Client: The target is the Hypervirulence associated protein TUDOR domain-containing protein from Aspergillus.

Target sequence: MTESQIPDSIVREGGTRPYVTPYLDKPKFHVGDQVYVVGPDGNLEGVFLVASVLAPDSCTLSDEYGNPAKGGTAIKVESLVAA

Starting minibinder: SEAVEKALEALDEIEKAYKRGASIKEELRLMKEMQFYLEELKKEISDSLRILLAAVKVQLQALINNLKGMPMSEEEIEERYYPMREELEEIANQ

Consultant: All structures and effects here come from comparing computed models of the interface, not from measurements.

Client: The first round is Glu87Arg, in the binder's fourth helix, where the glutamate has no steady target contact. What happens?

Consultant: The variant is predicted to bind better and becomes the parent, the design that later mutations build on. The pose shifts, and Arg87 lies against target Gly32, hydrogen-bonds to its backbone and forms a salt bridge with target Asp33. A long, positive side chain probably suits this acidic spot better than a negative one.

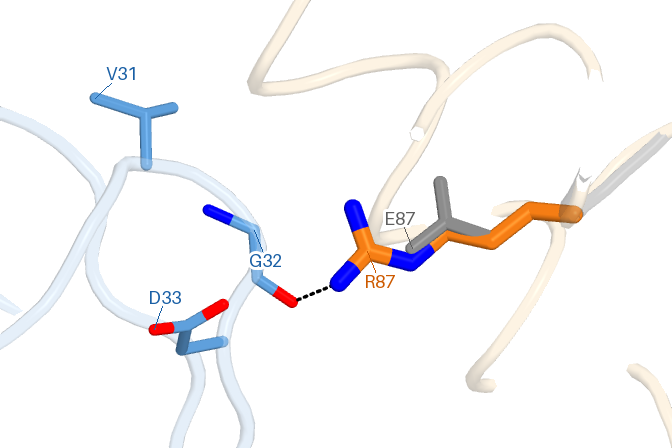
Glu87Arg near target Val31, Gly32 and Asp33, with the old binder overlaid on the new pose; the old side chain is gray, the new one orange and the target blue. In every panel, a dashed line is a polar contact in that particular model; the text goes by what most predictions agree on, which may be fewer bonds.

Client: What about Ala7Ser, in helix 1? That alanine makes no lasting contact with the target.

Consultant: Predicted affinity is essentially unchanged, so the parent stays. Although the pose moves, serine finds no partner either.

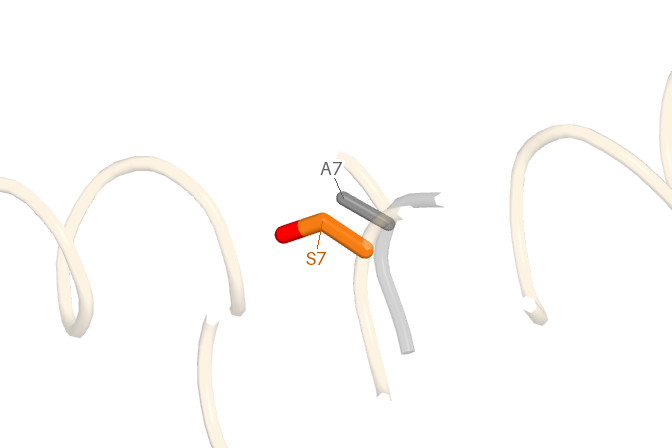
Ala7Ser, with no target residue near enough to show.

Client: Next is Tyr18Lys/Ile24Val. The tyrosine rests on target Arg17, and the isoleucine grazes target Glu13.

Consultant: This is expected to be a much weaker binder and is dropped. No reliable pose emerges. Replacing an aromatic ring with a positive charge beside an arginine could be unfavorable, but the two mutations cannot be separated.

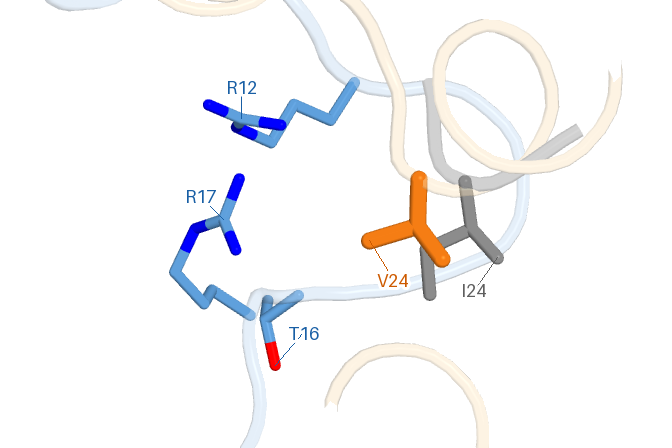
Ile24Val with target Arg12, Thr16 and Arg17.

Client: And Leu67Gly/Tyr82Arg? Neither the loop leucine nor the helix 4 tyrosine steadily touches the target.

Consultant: The predicted effect is strongly negative, and the binder cannot be placed with confidence. The parent's contacts don't explain this; perhaps losing the two bulky side chains disturbs the binder's own fold.

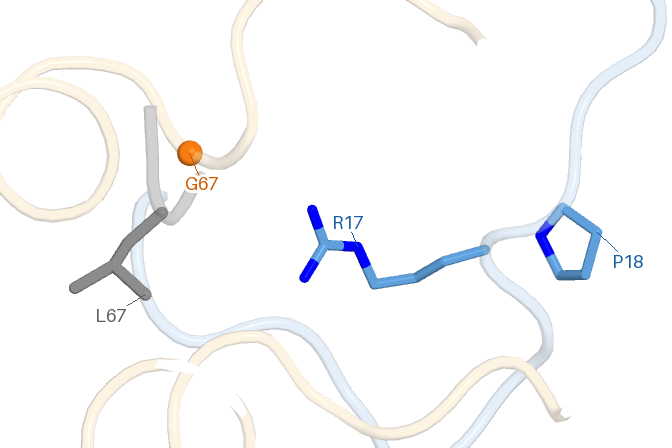
Leu67Gly with target Arg17 and Pro18.

Client: How does Tyr81Phe/Arg87Lys fare? The tyrosine has no regular target partner, while the arginine engages target Gly32 and Asp33.

Consultant: It is predicted to bind worse, so the parent stands. In the shifted pose, neither new residue holds a contact, though binder Gln59 gains a hydrogen bond to the backbone of target Val31. Lysine keeps the charge, which suggests that charge alone is not enough here.

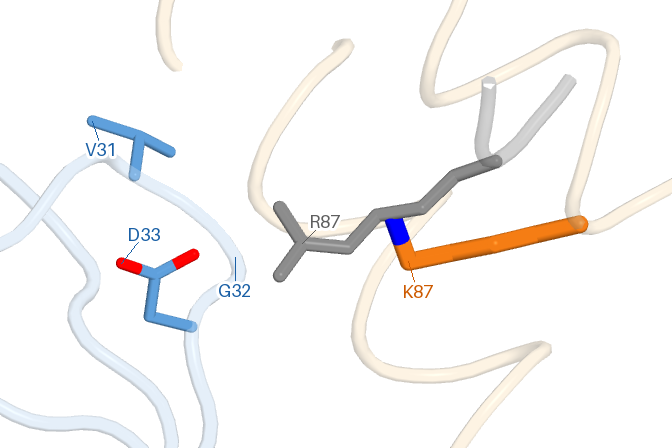
Arg87Lys beside target Val31, Gly32 and Asp33.

Client: Met72Asp/Arg87Ser replaces the same arginine, along with a loop methionine that brushes target Arg17 and Pro18. What follows?

Consultant: Predicted affinity stays about level, and the variant is not adopted. Binder Asp72 skims target Pro18 and Val20, while Ser87 loses the arginine's contacts. The pose changes, bringing binder Asn66 and Leu67 onto target Arg17, the former through a hydrogen bond. These gains may offset the losses.

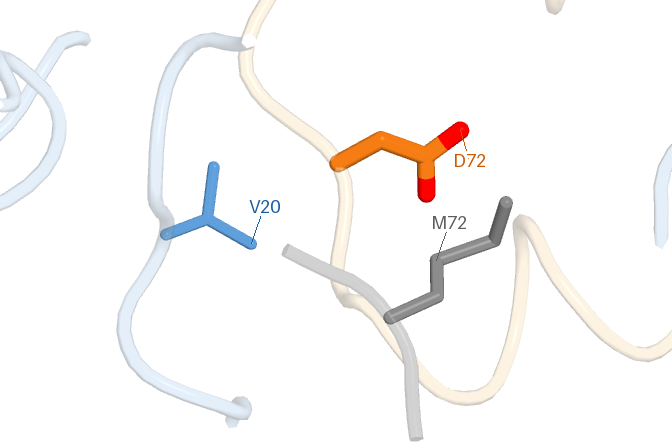
Met72Asp near target Val20, with the old binder overlaid on the new pose.

Client: Then Glu27Leu/Arg80Gln. The glutamate, in helix 2, has no stable target contact, and the arginine only just reaches target Tyr19.

Consultant: Predicted affinity is higher, and both mutations enter the parent. The pose adjusts, with binder Gln80 lightly touching target Val31 and binder Leu27 making no steady contact. So little contact offers no clear explanation, and neither mutation can be credited alone.

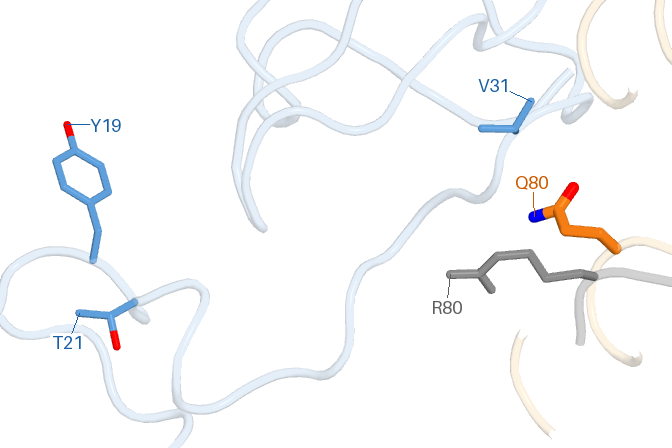
Arg80Gln with target Tyr19, Thr21 and Val31.

Client: What of Ile51Ser/Ala55Phe, in helix 3? The isoleucine nestles among target Gln34, Val47, Leu49 and Glu64; the alanine sits against target Gly32 and Leu49.

Consultant: The pair is predicted to bind far worse and is discarded, with no dependable pose to inspect. Serine probably gives up hydrophobic packing, while phenylalanine may crowd a space suited to a methyl group.

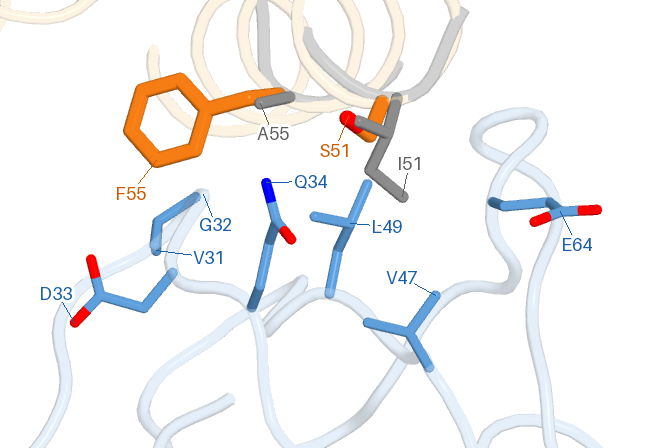
Ile51Ser/Ala55Phe overlaid on the parent's pose, near target Gly32, Gln34, Val47, Leu49 and Glu64.

Client: Suppose only that isoleucine changes, with Ile51Val?

Consultant: Predicted affinity is lower, so isoleucine stays. Valine still meets target Gln34 but loses Val47, Leu49 and Glu64. Being one carbon smaller, it seems unable to span the patch.

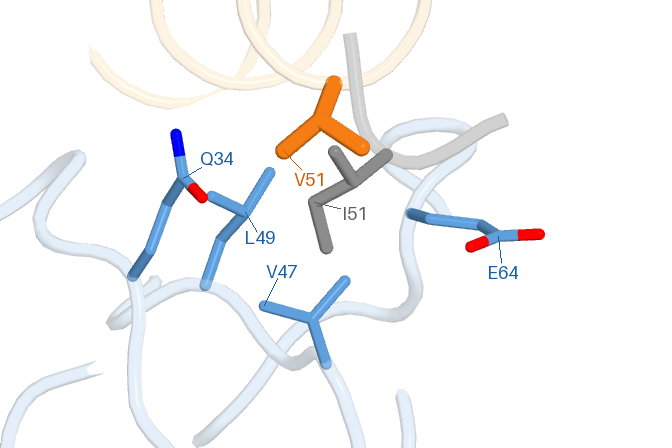
Ile51Val among target Gln34, Val47, Leu49 and Glu64.

Client: Ile51Met/Ala54Asp changes it again, together with an alanine that leans on target Tyr65. What is the result?

Consultant: A much weaker binder is expected, and no trustworthy pose is found. Methionine may fit the patch poorly, or aspartate may be repelled by nearby target Glu64. Neither is kept.

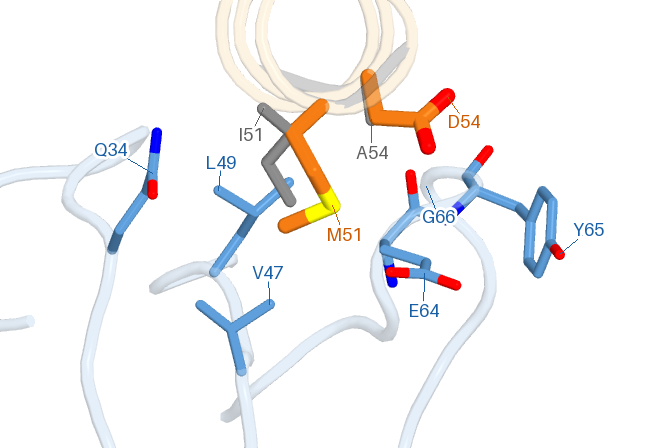
Ile51Met/Ala54Asp overlaid on the parent's pose, near target Val47, Leu49, Glu64 and Tyr65.

Client: And Arg87Lys by itself? In this parent, the arginine contacts target Gly32 and hydrogen-bonds to its backbone.

Consultant: The predicted effect is large and negative, so arginine remains. Lysine merely grazes target Gly32, without the hydrogen bond. This round isolates the position, and suggests that arginine's reach and flat, hydrogen-donating guanidinium group matter beyond its charge.

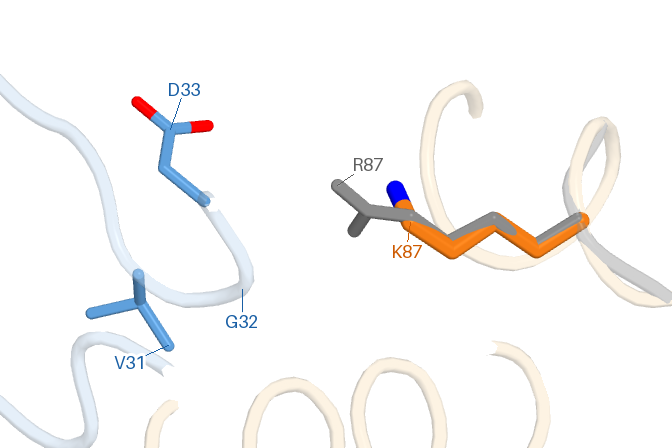
Arg87Lys with target Val31, Gly32 and Asp33.

Client: How about Gln59Ala/Arg87Asn? Besides the arginine on target Gly32, it replaces a glutamine lying against target Val31.

Consultant: Predicted affinity is far lower, and the parent is retained. Binder Ala59 hardly reaches target Val31, and binder Asn87 has no steady partner. As the pose shifts, binder Val58 also leaves target Gly66. Both replacements are probably too short, though their shares of the loss are unknown.

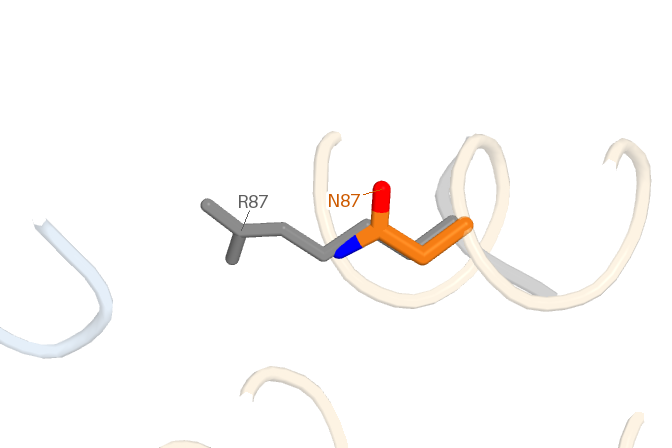
Arg87Asn, with the old binder overlaid on the new pose and no target residue near enough to show.

Client: Gln80Trp/Arg87Asn pairs that arginine mutation with a change to the glutamine that brushes target Val31. What does it do?

Consultant: It is predicted to bind worse and is set aside. Neither new side chain settles on the target. Binder Gln59 gains a hydrogen bond to the backbone of target Val31, apparently too little to replace what is lost.

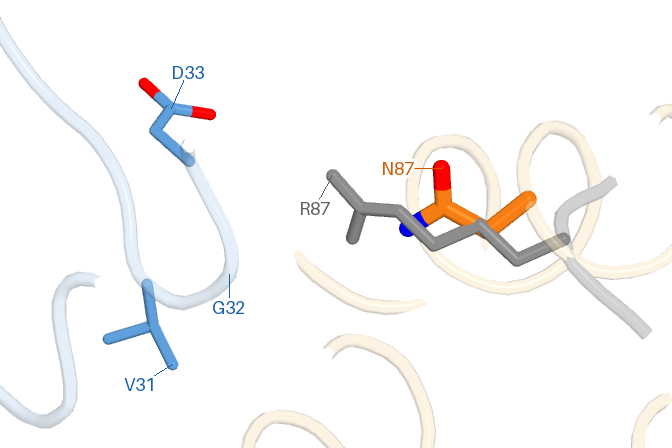
Arg87Asn near target Val31, Gly32 and Asp33.

Client: Next comes Arg50Lys/Val58Ile, in helix 3. The arginine rests against target Tyr65, and the valine against target Gly66.

Consultant: The predicted effect is negative, leaving the parent unchanged. Isoleucine keeps target Gly66 and adds Leu49 and Ala51, but lysine only skims target Glu64, and binder Ala62 loses target Val31. Those losses may outweigh the added packing, or the larger isoleucine may itself unsettle the fit.

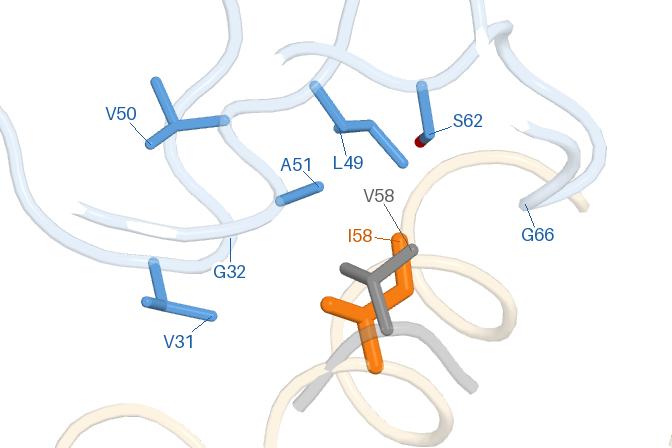
Val58Ile with target residues including Leu49, Ala51 and Gly66.

Client: What does Ala55Leu do, where the alanine meets target Gly32 and Leu49?

Consultant: That variant is predicted to bind much worse, has no convincing pose and is rejected. Together with the earlier phenylalanine variant, it suggests that the helix lies too close to the target here to admit a large side chain.

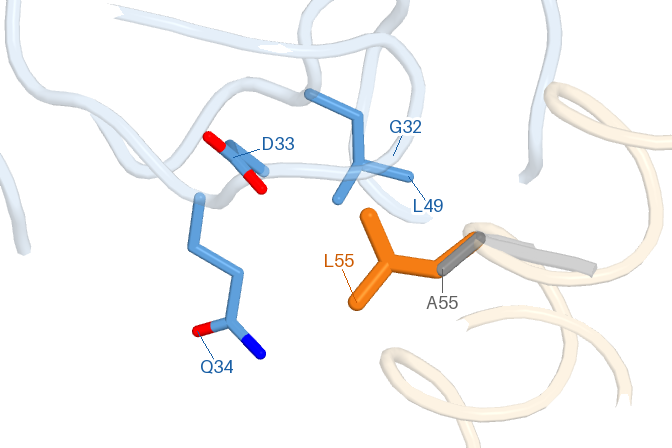
Ala55Leu overlaid on the parent's pose, beside target Gly32, Asp33, Gln34 and Leu49.

Client: And Ala62Tyr/Glu79Tyr? The alanine, in helix 3, touches target Val31; the glutamate, in helix 4, has no consistent target contact.

Consultant: Predicted affinity is much higher, making this the new parent. Binder Tyr62 keeps target Val31 and extends to Ser52, while binder Tyr79 lies against target His30. Binder Gln80 also gains a hydrogen bond to the backbone of target Val31. The rings plausibly cover surface that was left open, though neither tyrosine is tested alone.

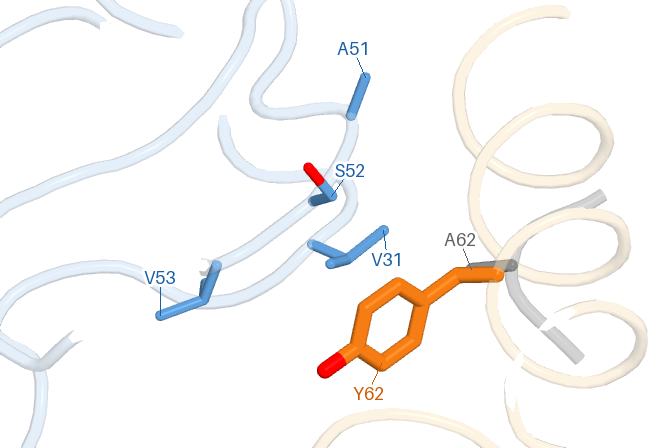
Ala62Tyr with target Val31, Ala51, Ser52 and Val53.

Client: What about Ile51Leu/Asn65Asp? The isoleucine still contacts target Gln34, Val47, Leu49 and Glu64, and the asparagine has no steady target partner.

Consultant: This is expected to be a weaker binder and is not carried forward. Leucine loses target Gln34 while keeping the rest, aspartate makes no lasting contact, and binder Gln80 loses its hydrogen bond to target Val31. Leucine's different branching may fit less well, although the added charge could also contribute.

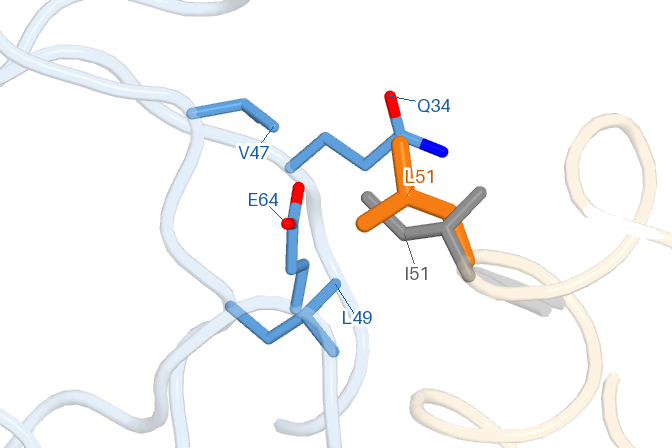
Ile51Leu among target Gln34, Val47, Leu49 and Glu64.

Client: How does Ala54Met/Lys57Phe compare? The alanine sits on target Tyr65, which the lysine touches only lightly.

Consultant: It is predicted to bind worse, so the parent holds. Methionine contacts target Glu64 and Tyr65, but phenylalanine finds no stable partner. Farther along the helix, binder Val58 loses target Gly66 and binder Tyr62 loses target Ser52. Extra bulk at one point may loosen the packing elsewhere.

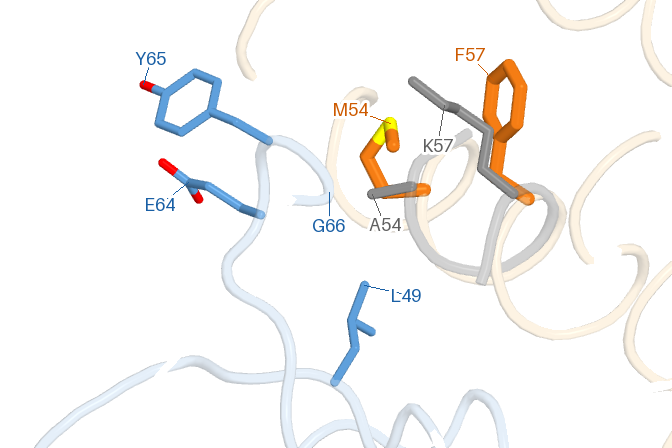
Ala54Met/Lys57Phe with target Leu49, Glu64, Tyr65 and Gly66.

Client: Which design comes out best overall?

Consultant: The one carrying Glu27Leu/Ala62Tyr/Glu79Tyr/Arg80Gln/Glu87Arg. It is predicted to bind far better than the starting design, and its interface is modelled with confidence.

Final sequence: SEAVEKALEALDEIEKAYKRGASIKELLRLMKEMQFYLEELKKEISDSLRILLAAVKVQLQYLINNLKGMPMSEEEIEYQYYPMRERLEEIANQ

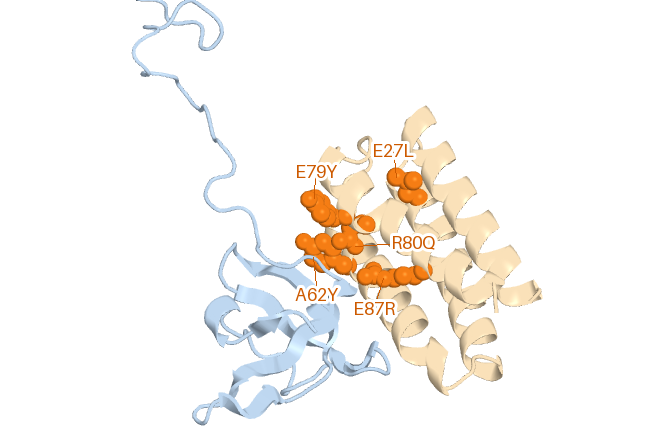
The final complex, with the target pale blue, the binder pale orange and side chains that differ from the start as orange spheres.

Client: So what does this target want from a binder?

Consultant: The predictions favor a close fit of binder helix 3 against the target's strands and neighboring loops. At binder position 51, they prefer isoleucine, spanning target Gln34, Val47, Leu49 and Glu64. They favor alanine at 55, against target Gly32 and Leu49, and probably at 54, against target Tyr65. Binder Arg50, Val58 and Gln59 complete this face and seem worth keeping, though each is changed only in a pair.

Larger side chains are favored around target His30 to Gly32. Tyrosines at binder positions 62 and 79, taken together, cover target Val31, Ser52 and His30. Binder Gln80 and Arg87 supply hydrogen bonds to the backbone of target Val31 and Gly32, respectively.

The predictions argue against bulk at binder position 55, a shorter side chain at 51 and, less certainly, bulk or negative charge at 54. They also discourage replacing binder Arg87, even with lysine; the only variant that loses it at no predicted cost has a second mutation and new contacts elsewhere. Bulky binder residues outside the main interface, such as Tyr18, Leu67 and Tyr82, deserve caution too, since paired mutations involving them sharply lower predicted affinity.